Refining a minibinder against a Prevotella intermedia protein

The starting design is a three-helix minibinder of 64 residues, set against a largely helical surface of a DUF4359 domain-containing protein from Prevotella intermedia.

Target sequence: MGTKMKILLRLLFLFIPFTLQAQSDWVKEAKGVALCECIKQMNMLADSTTVIIKDYSISYFIQMTDLPPQLTMEVVAYVKEHYKDYISIPQEIGGNMIGLSCWEFYHSKALDDNIRKIVSRYKPVRISKGRTNKRQKHK

Starting binder: MSEIVKEVLEPIEFADNPIEALSFLNWYLENIEDEFSDEELEYLLKIQAKLAKESDELHRKIFG

Here is the predicted structure of the unmutated complex.
């Protein structure tokens, strides 16, 4: 059982760590998407008098993720349905609590449970496997 | 239109702006390109070119 078996065993060893890290990274990335969408939705709600304040953070954060687009859609849909549960009532003097509200949403058990459920339905895609990847290639 | 192209187009239609739409389309082109026929790939590359132009325009409005 010579060189081919040793090579095969080494390839299997490399696959195992990548698979586990890919799922962990996807949970982290999906929570980042959820945070950005929460902030976007709350900013749109807060500007009721003049110009809708558009927060473009999610548009650029998505570029930094490796999430399948369908996964991202599911996370955004979940946030749109549930972000209102975290709206803080403005004080008598006005203002907003967007930062604290979305922080509480980001750390909520409900979000963690639902993101893990969403992520579990998707198969990891291998990163760095011999093909040009936008995030890895610089010429 | 094939089922795989419909699945690619759904997130693009969901996207709020061309920066997001382009990011979604690029994911499919980078990760599952081999699942498209040559005709399907040609179609998606046309969409990519249009979204790239629109994305650049929006990017300049945001930062320029």

All structures and binding effects here are model predictions, and experiments might show something different.

The binder's first helix rests Pro11 and Phe14 against target Met73. Its second helix brings Phe24, Trp27 and Tyr28 around target Pro69, while its third meets target Tyr56 and Tyr60. Each variant is made from, and compared with, the best design so far, called the reference.

The first variant changes aspartate 16 to tyrosine, tryptophan 27 to lysine and isoleucine 62 to leucine. Asp16 forms a salt bridge with target Lys40, Trp27 lies along target residues 66 to 69, and binder Ile62 touches target Tyr56 and Tyr60. In silico, these changes should lower affinity sharply. No reliable bound arrangement emerges, perhaps because a charge pair and a broad aromatic contact disappear together.

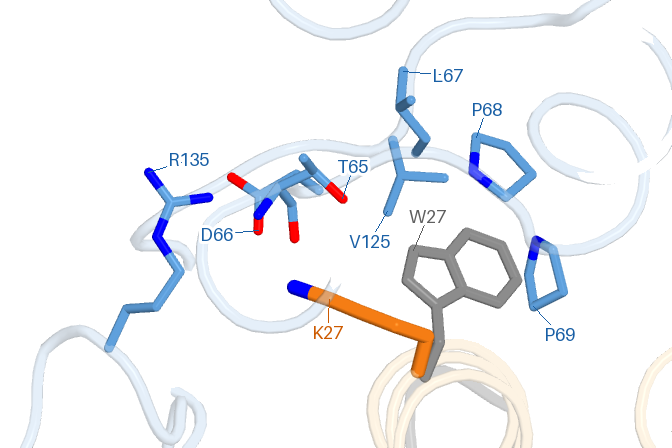
Tryptophan 27 to lysine, overlaid on the earlier pose near target Asp66 to Pro69, with the old side chain gray, the new one orange and target residues blue. Each close-up shows one of several predicted models, with close polar atoms joined by dashes; only those that persist from model to model count as bonds in the text.

The next variant changes methionine 1 to proline and glutamate 30 to lysine. Neither original residue has a lasting target contact. Following these changes, the modelled complex shows essentially unchanged binding. The new residues also stay free of the target.

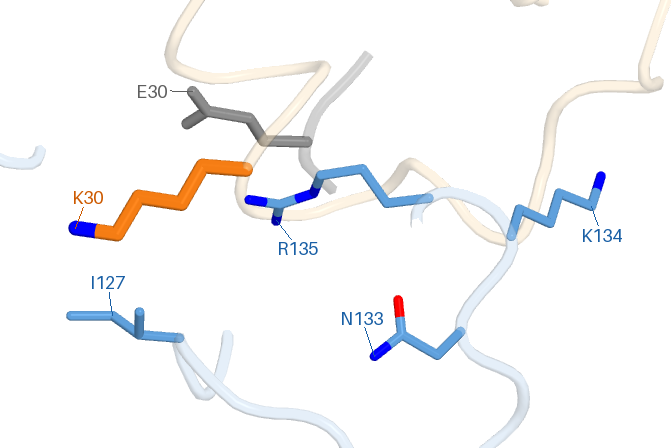
Glutamate 30 to lysine, with target Asn133, Lys134 and Arg135.

Phenylalanine 14 to aspartate and phenylalanine 24 to isoleucine are combined with glutamate 30 to leucine. Phe14 covers target Met73 and Val76, and Phe24 sits among target Ile62, Pro69 and Thr72. In the model, this set seems unfavorable to binding. Asp14 only grazes target Met73, Ile24 reaches only target Pro69, and the binder shifts, losing first-helix contacts. The two rings probably fill nonpolar space that these replacements cannot.

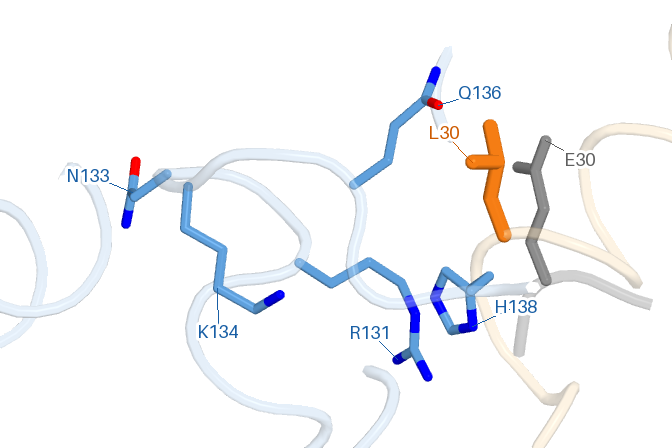
Glutamate 30 to leucine, with target Arg131, Asn133 and Lys134.

Glutamate 10 to aspartate comes with glutamate 20 to alanine and phenylalanine 24 to arginine. Glu10 hydrogen-bonds to target Gln70 and Glu20 to target Ser59, while Glu20 and Phe24 both touch target Ile62. The combination greatly weakens predicted binding. The binder finds no dependable placement, and a charge at the nonpolar site of Phe24 is one plausible cause.

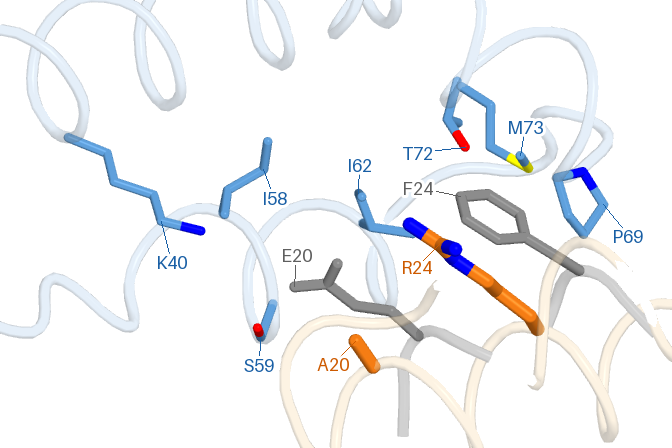
Phenylalanine 24 to arginine and glutamate 20 to alanine, with target Ser59, Ile62 and Pro69.

Another variant changes phenylalanine 14 to tyrosine, aspartate 16 to lysine and glutamate 20 to glutamine. Their target partners include Val76, Lys40 and Ser59, respectively. By computation, affinity should fall. The binder moves and all three contacts are lost, although Tyr14 still touches target Met73. Lysine cannot pair with target Lys40, which may account for part of the decline.

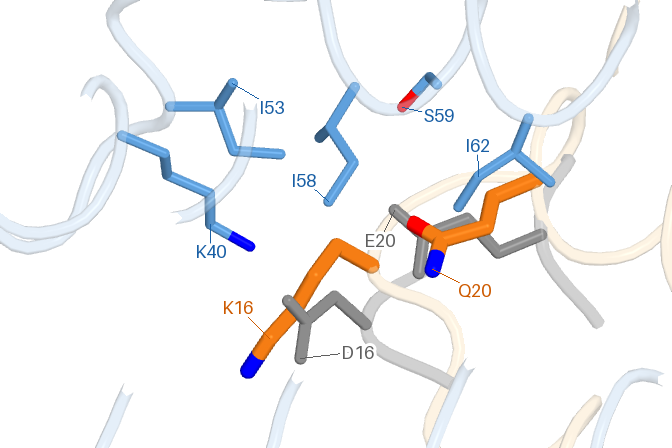
Glutamate 20 to glutamine and aspartate 16 to lysine, with target Lys40, Ser59 and Ile62.

Serine 23 to tyrosine is paired with glutamate 30 to lysine. Ser23 only brushes target Ile62 and Gln63, and Glu30 is free. With these changes, the complex shows about the same predicted binding. Tyr23 presses on both target residues and hydrogen-bonds to the backbone of target Thr65 as the binder shifts. Added contacts evidently need not bring a net gain.

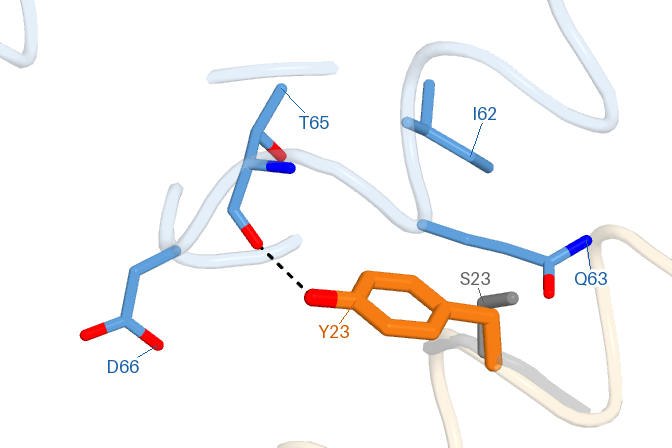
Serine 23 to tyrosine, with target Ile62, Gln63 and Thr65.

Asparagine 17 to leucine and glutamate 20 to lysine replace two residues that hydrogen-bond to target Ser59. The pair appears highly unfavorable to modelled binding. No trustworthy complex results. Leucine has no side-chain group for that bond, and Lys20 may be repelled by nearby target Lys40.

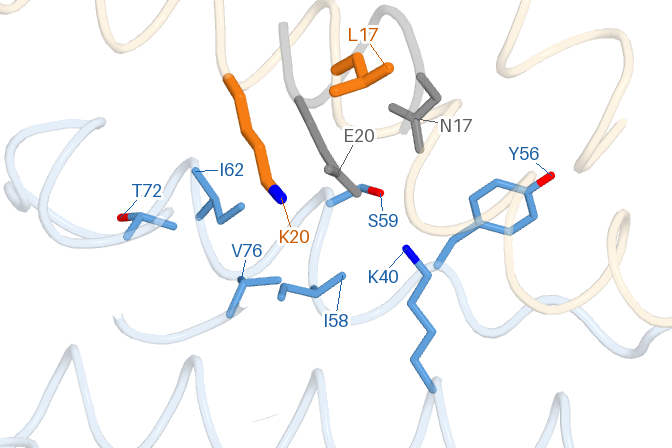
Glutamate 20 to lysine and asparagine 17 to leucine, overlaid on the earlier pose near target Lys40 and Ser59.

Glutamate 10 to lysine accompanies tyrosine 28 to phenylalanine. Glu10 meets target Gln70 and Met73, and Tyr28 rests on target Pro69. The changes leave predicted binding much as it was. Lys10 hardly engages the target, while Phe28 touches target Pro69 and Gln70. The hydrogen bond from Glu10 therefore seems dispensable.

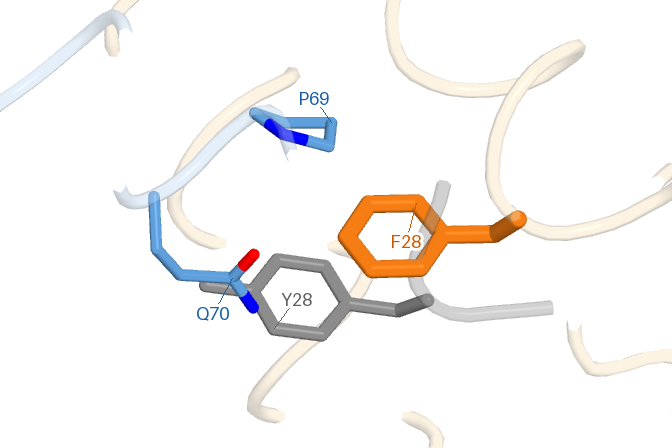
Tyrosine 28 to phenylalanine, with target Pro69 and Gln70.

With the starting design still the reference, proline 11 to alanine is combined with isoleucine 32 to lysine. Pro11 lies against target Pro69 and Met73, whereas Ile32 has no regular partner. In silico, the pair should raise affinity. Ala11 makes only light contact and Lys32 none that lasts, but Glu20 gains a salt bridge to target Lys40, and Glu7 trades its hydrogen bond to target Gln70 for packing. The benefit may thus be indirect. This variant becomes the reference.

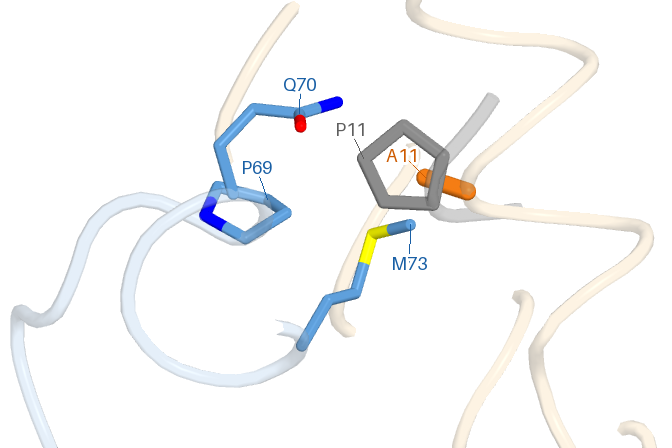
Proline 11 to alanine, with target Pro69, Gln70 and Met73.

Asparagine 26 to glutamine and glutamate 30 to lysine alter two residues without persistent target contacts. Following these changes, the modelled complex shows improved binding. Lys30 pairs with target Asp66, Gln26 remains free, and Glu20 loses its salt bridge. The new charge pair may help, but Lys30 brought no gain in two earlier variants, so it cannot take sole credit. Both changes are carried forward.

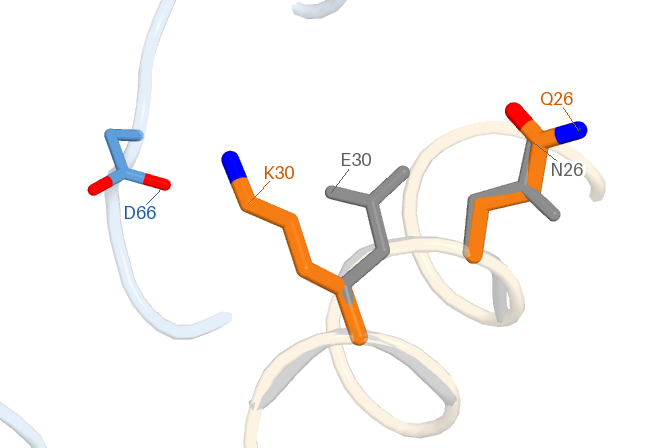
Glutamate 30 to lysine and asparagine 26 to glutamine, with target Asp66 and the old binder overlaid on the new pose.

Aspartate 34 to leucine and glutamate 35 to serine also alter residues with no regular target partner. They seem inconsequential for predicted binding. Neither replacement engages the target, and the reference stands.

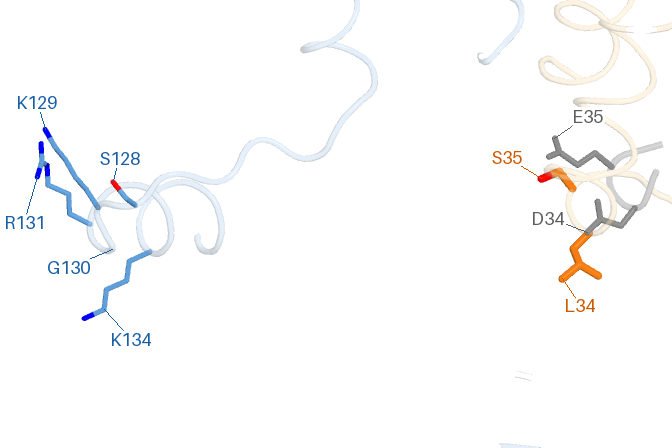
Aspartate 34 to leucine and glutamate 35 to serine, with target Lys129, Arg131 and Lys134.

The next variant changes aspartate 16 to serine, glutamate 20 to glutamine and asparagine 31 to serine. These residues meet target Lys40, Ser59 and Val125, respectively. The set weakens computed binding. All three partners are retained, but the salt bridge to target Lys40 becomes a hydrogen bond, suggesting that negative charge matters here beyond simple polarity.

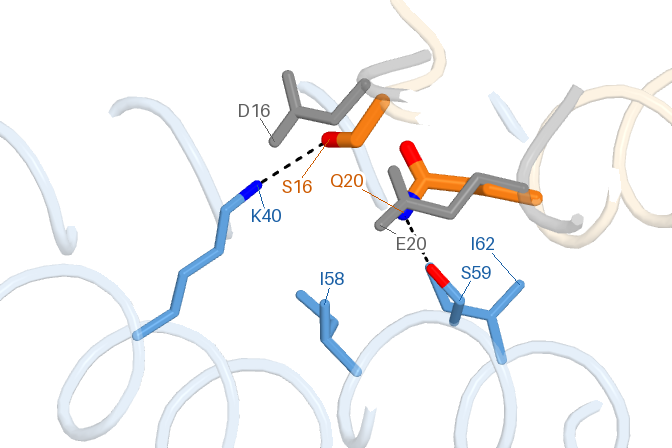
Glutamate 20 to glutamine and aspartate 16 to serine, with target Lys40, Ser59 and Ile62.

Phenylalanine 14 to alanine comes with glutamate 20 to tryptophan. Phe14 covers target Met73 and Val76, and Glu20 meets target Ser59 and Ile62. In the model, affinity should drop steeply. The binder shifts, and Trp20 spreads over target Ile58, Ile62, Met73 and Val76. This new packing apparently cannot replace the original ring and acid.

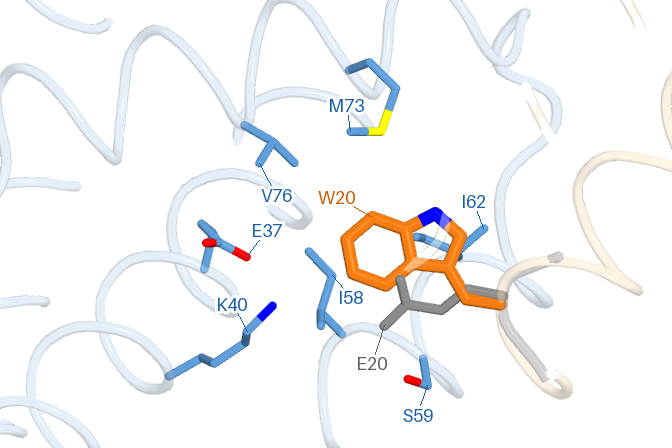
Glutamate 20 to tryptophan, with target Ile58, Ile62, Met73 and Val76.

Glutamate 10 to alanine, glutamate 20 to arginine and phenylalanine 63 to leucine alter contacts with target Met73, Ser59 and Tyr60, respectively. The resulting complex shows severely impaired predicted binding. Ala10 and Leu63 lose touch with the target, and in the shifted pose Arg20 lies close to target Lys40. Repulsion and lost packing probably both contribute.

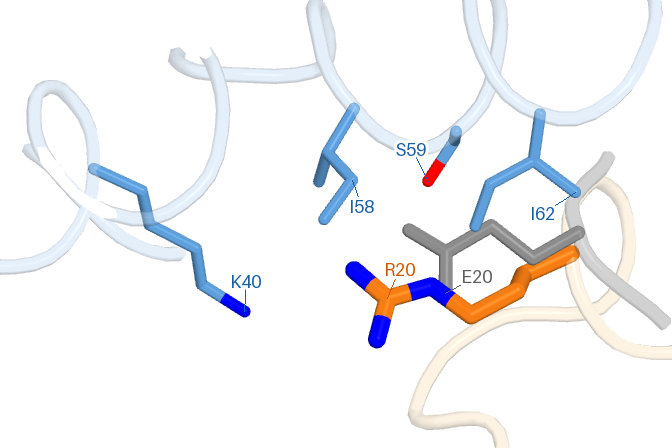
Glutamate 20 to arginine, with target Lys40, Ser59 and Ile62.

Phenylalanine 24 to valine is joined by aspartate 38 to glutamate. Phe24 contacts target Ile62, Pro69 and Thr72, and Asp38 pairs with target Arg135. The changes appear strongly unfavorable to computed binding. Val24 keeps only target Pro69, and Glu38 makes no salt bridge. Like isoleucine, valine seems too short for the site at position 24.

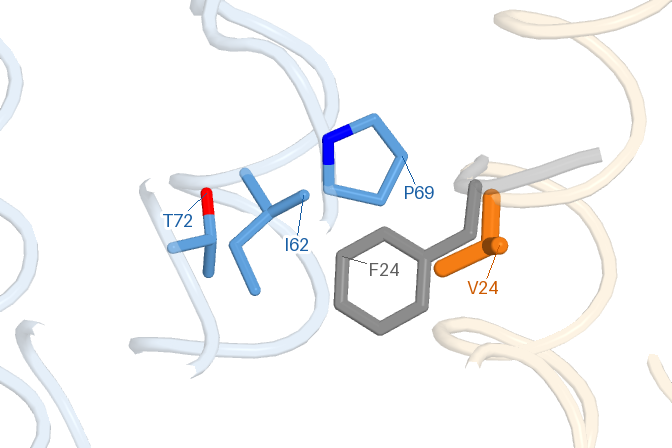
Phenylalanine 24 to valine, with target Ile62, Pro69 and Thr72.

Phenylalanine 24 to tyrosine is combined with histidine 59 to glutamate and isoleucine 62 to alanine. Phe24 occupies the same nonpolar site, His59 hydrogen-bonds to target Tyr60, and binder Ile62 touches target Tyr56 and Tyr60. Together the changes strengthen predicted binding. Tyr24 adds target Met73 to the ring's contacts, Glu59 hydrogen-bonds to target Tyr56, and Ala62 meets target Ile52. As the binder moves, Phe14 reaches target Ala77 and Asp16 gains a salt bridge to target Lys80, though it also nears the like charge of target Glu37. The gain may come from this reseating as a whole. All three changes enter the reference.

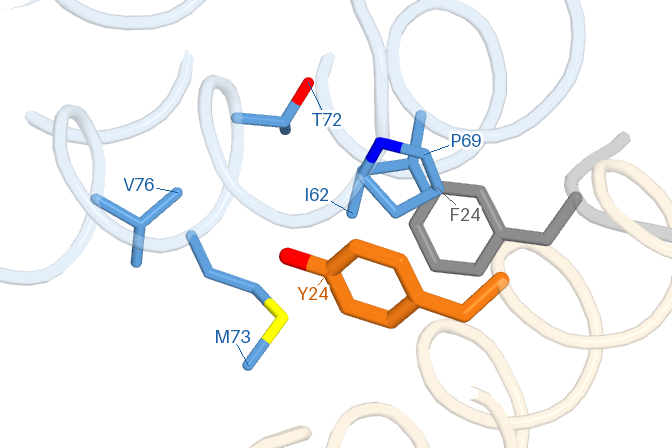
Phenylalanine 24 to tyrosine, with target Ile62, Pro69, Thr72 and Met73.

Aspartate 16 to histidine and glutamate 20 to leucine replace acids that now both pair with target Lys40, with Asp16 also reaching target Lys80. In silico, these changes should lower affinity greatly. His16 has no lasting contact, Leu20 rests on target Ser59 and Ile62, and the shifted binder loses packing against target Ile52 and Ala77. The salt bridges probably help hold the reference in position.

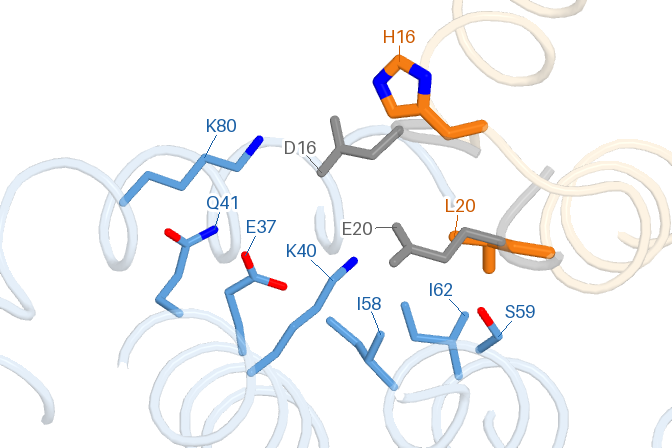
Glutamate 20 to leucine and aspartate 16 to histidine, with target Glu37, Lys40 and Lys80.

Tyrosine 24 to phenylalanine is paired with phenylalanine 63 to leucine. Tyr24 touches target Ile62, Pro69, Thr72 and Met73, while Phe63 now lies across target Ile52, Ile53, Lys54 and Tyr56. After these changes, the modelled complex shows impaired binding. Phe24 keeps the same partners, but Leu63 merely grazes target Val51, and binder Ile19 and Leu58 leave target Ile52. The contacts point to position 63, although the missing hydroxyl may also matter.

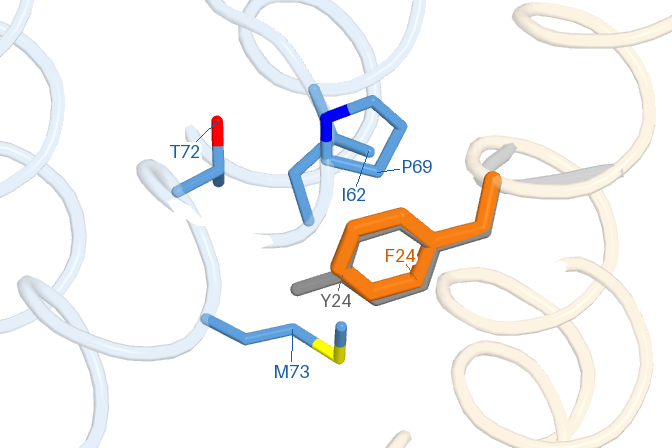
Tyrosine 24 to phenylalanine, with target Ile62, Pro69, Thr72 and Met73 and the old binder overlaid on the new pose.

Glutamine 26 to lysine comes with aspartate 38 to serine. Gln26 now hydrogen-bonds to target Gln63, and Asp38 has no steady partner. The pair seems unfavorable to predicted binding. Neither new residue engages the target, and the binder slips from some contacts with target Ile52 and Ala77. Gln26, free when first introduced, may have become a support for the reseated binder.

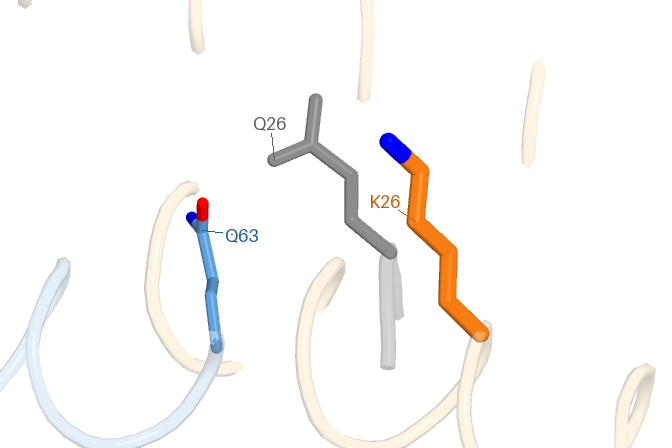
Glutamine 26 to lysine, with target Gln63.

The best design carries Ala11, Tyr24, Gln26, Lys30, Lys32, Glu59 and Ala62. It is predicted to bind far better than the starting design, and its interface is modelled with confidence.

Final binder: MSEIVKEVLEAIEFADNPIEALSYLQWYLKNKEDEFSDEELEYLLKIQAKLAKESDELERKAFG

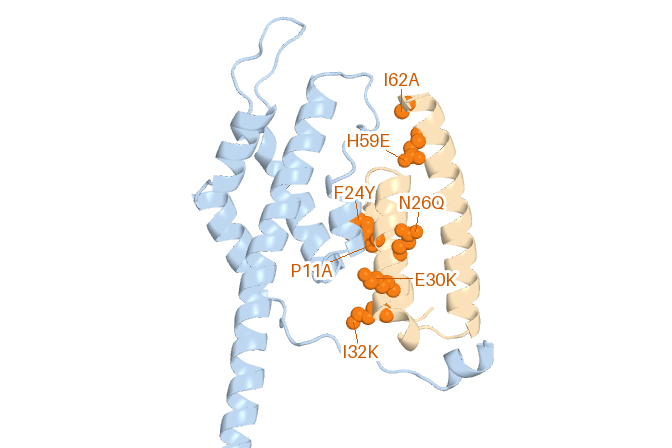
The final complex, with the target pale blue, the binder pale orange and side chains that differ from the start as orange spheres.

Against this target, the predictions favor aromatic side chains at binder positions 14 and 24, covering the nonpolar surface formed by target Ile62, Pro69, Met73 and Val76. Trp27 and an aromatic residue at 28 extend the packing around target Pro69. They also favor acids at 16 and 20, facing target Lys40 and, for position 16, target Lys80. Every variant replacing Glu20 fares worse in the model, although each carries other changes too. On the third helix, the preferred combination lays Phe63 along the target loop from Ile52 to Tyr56, with a small residue at binder position 62 and Glu59 hydrogen-bonding to target Tyr56. Gln26 supplies a polar partner for target Gln63.

The predictions argue against smaller or charged replacements for the rings at 14, 24 and 27, against leucine at 63, and against neutral or positive residues at 16 and 20. Because the changes come in groups, these preferences are firmest where several variants agree.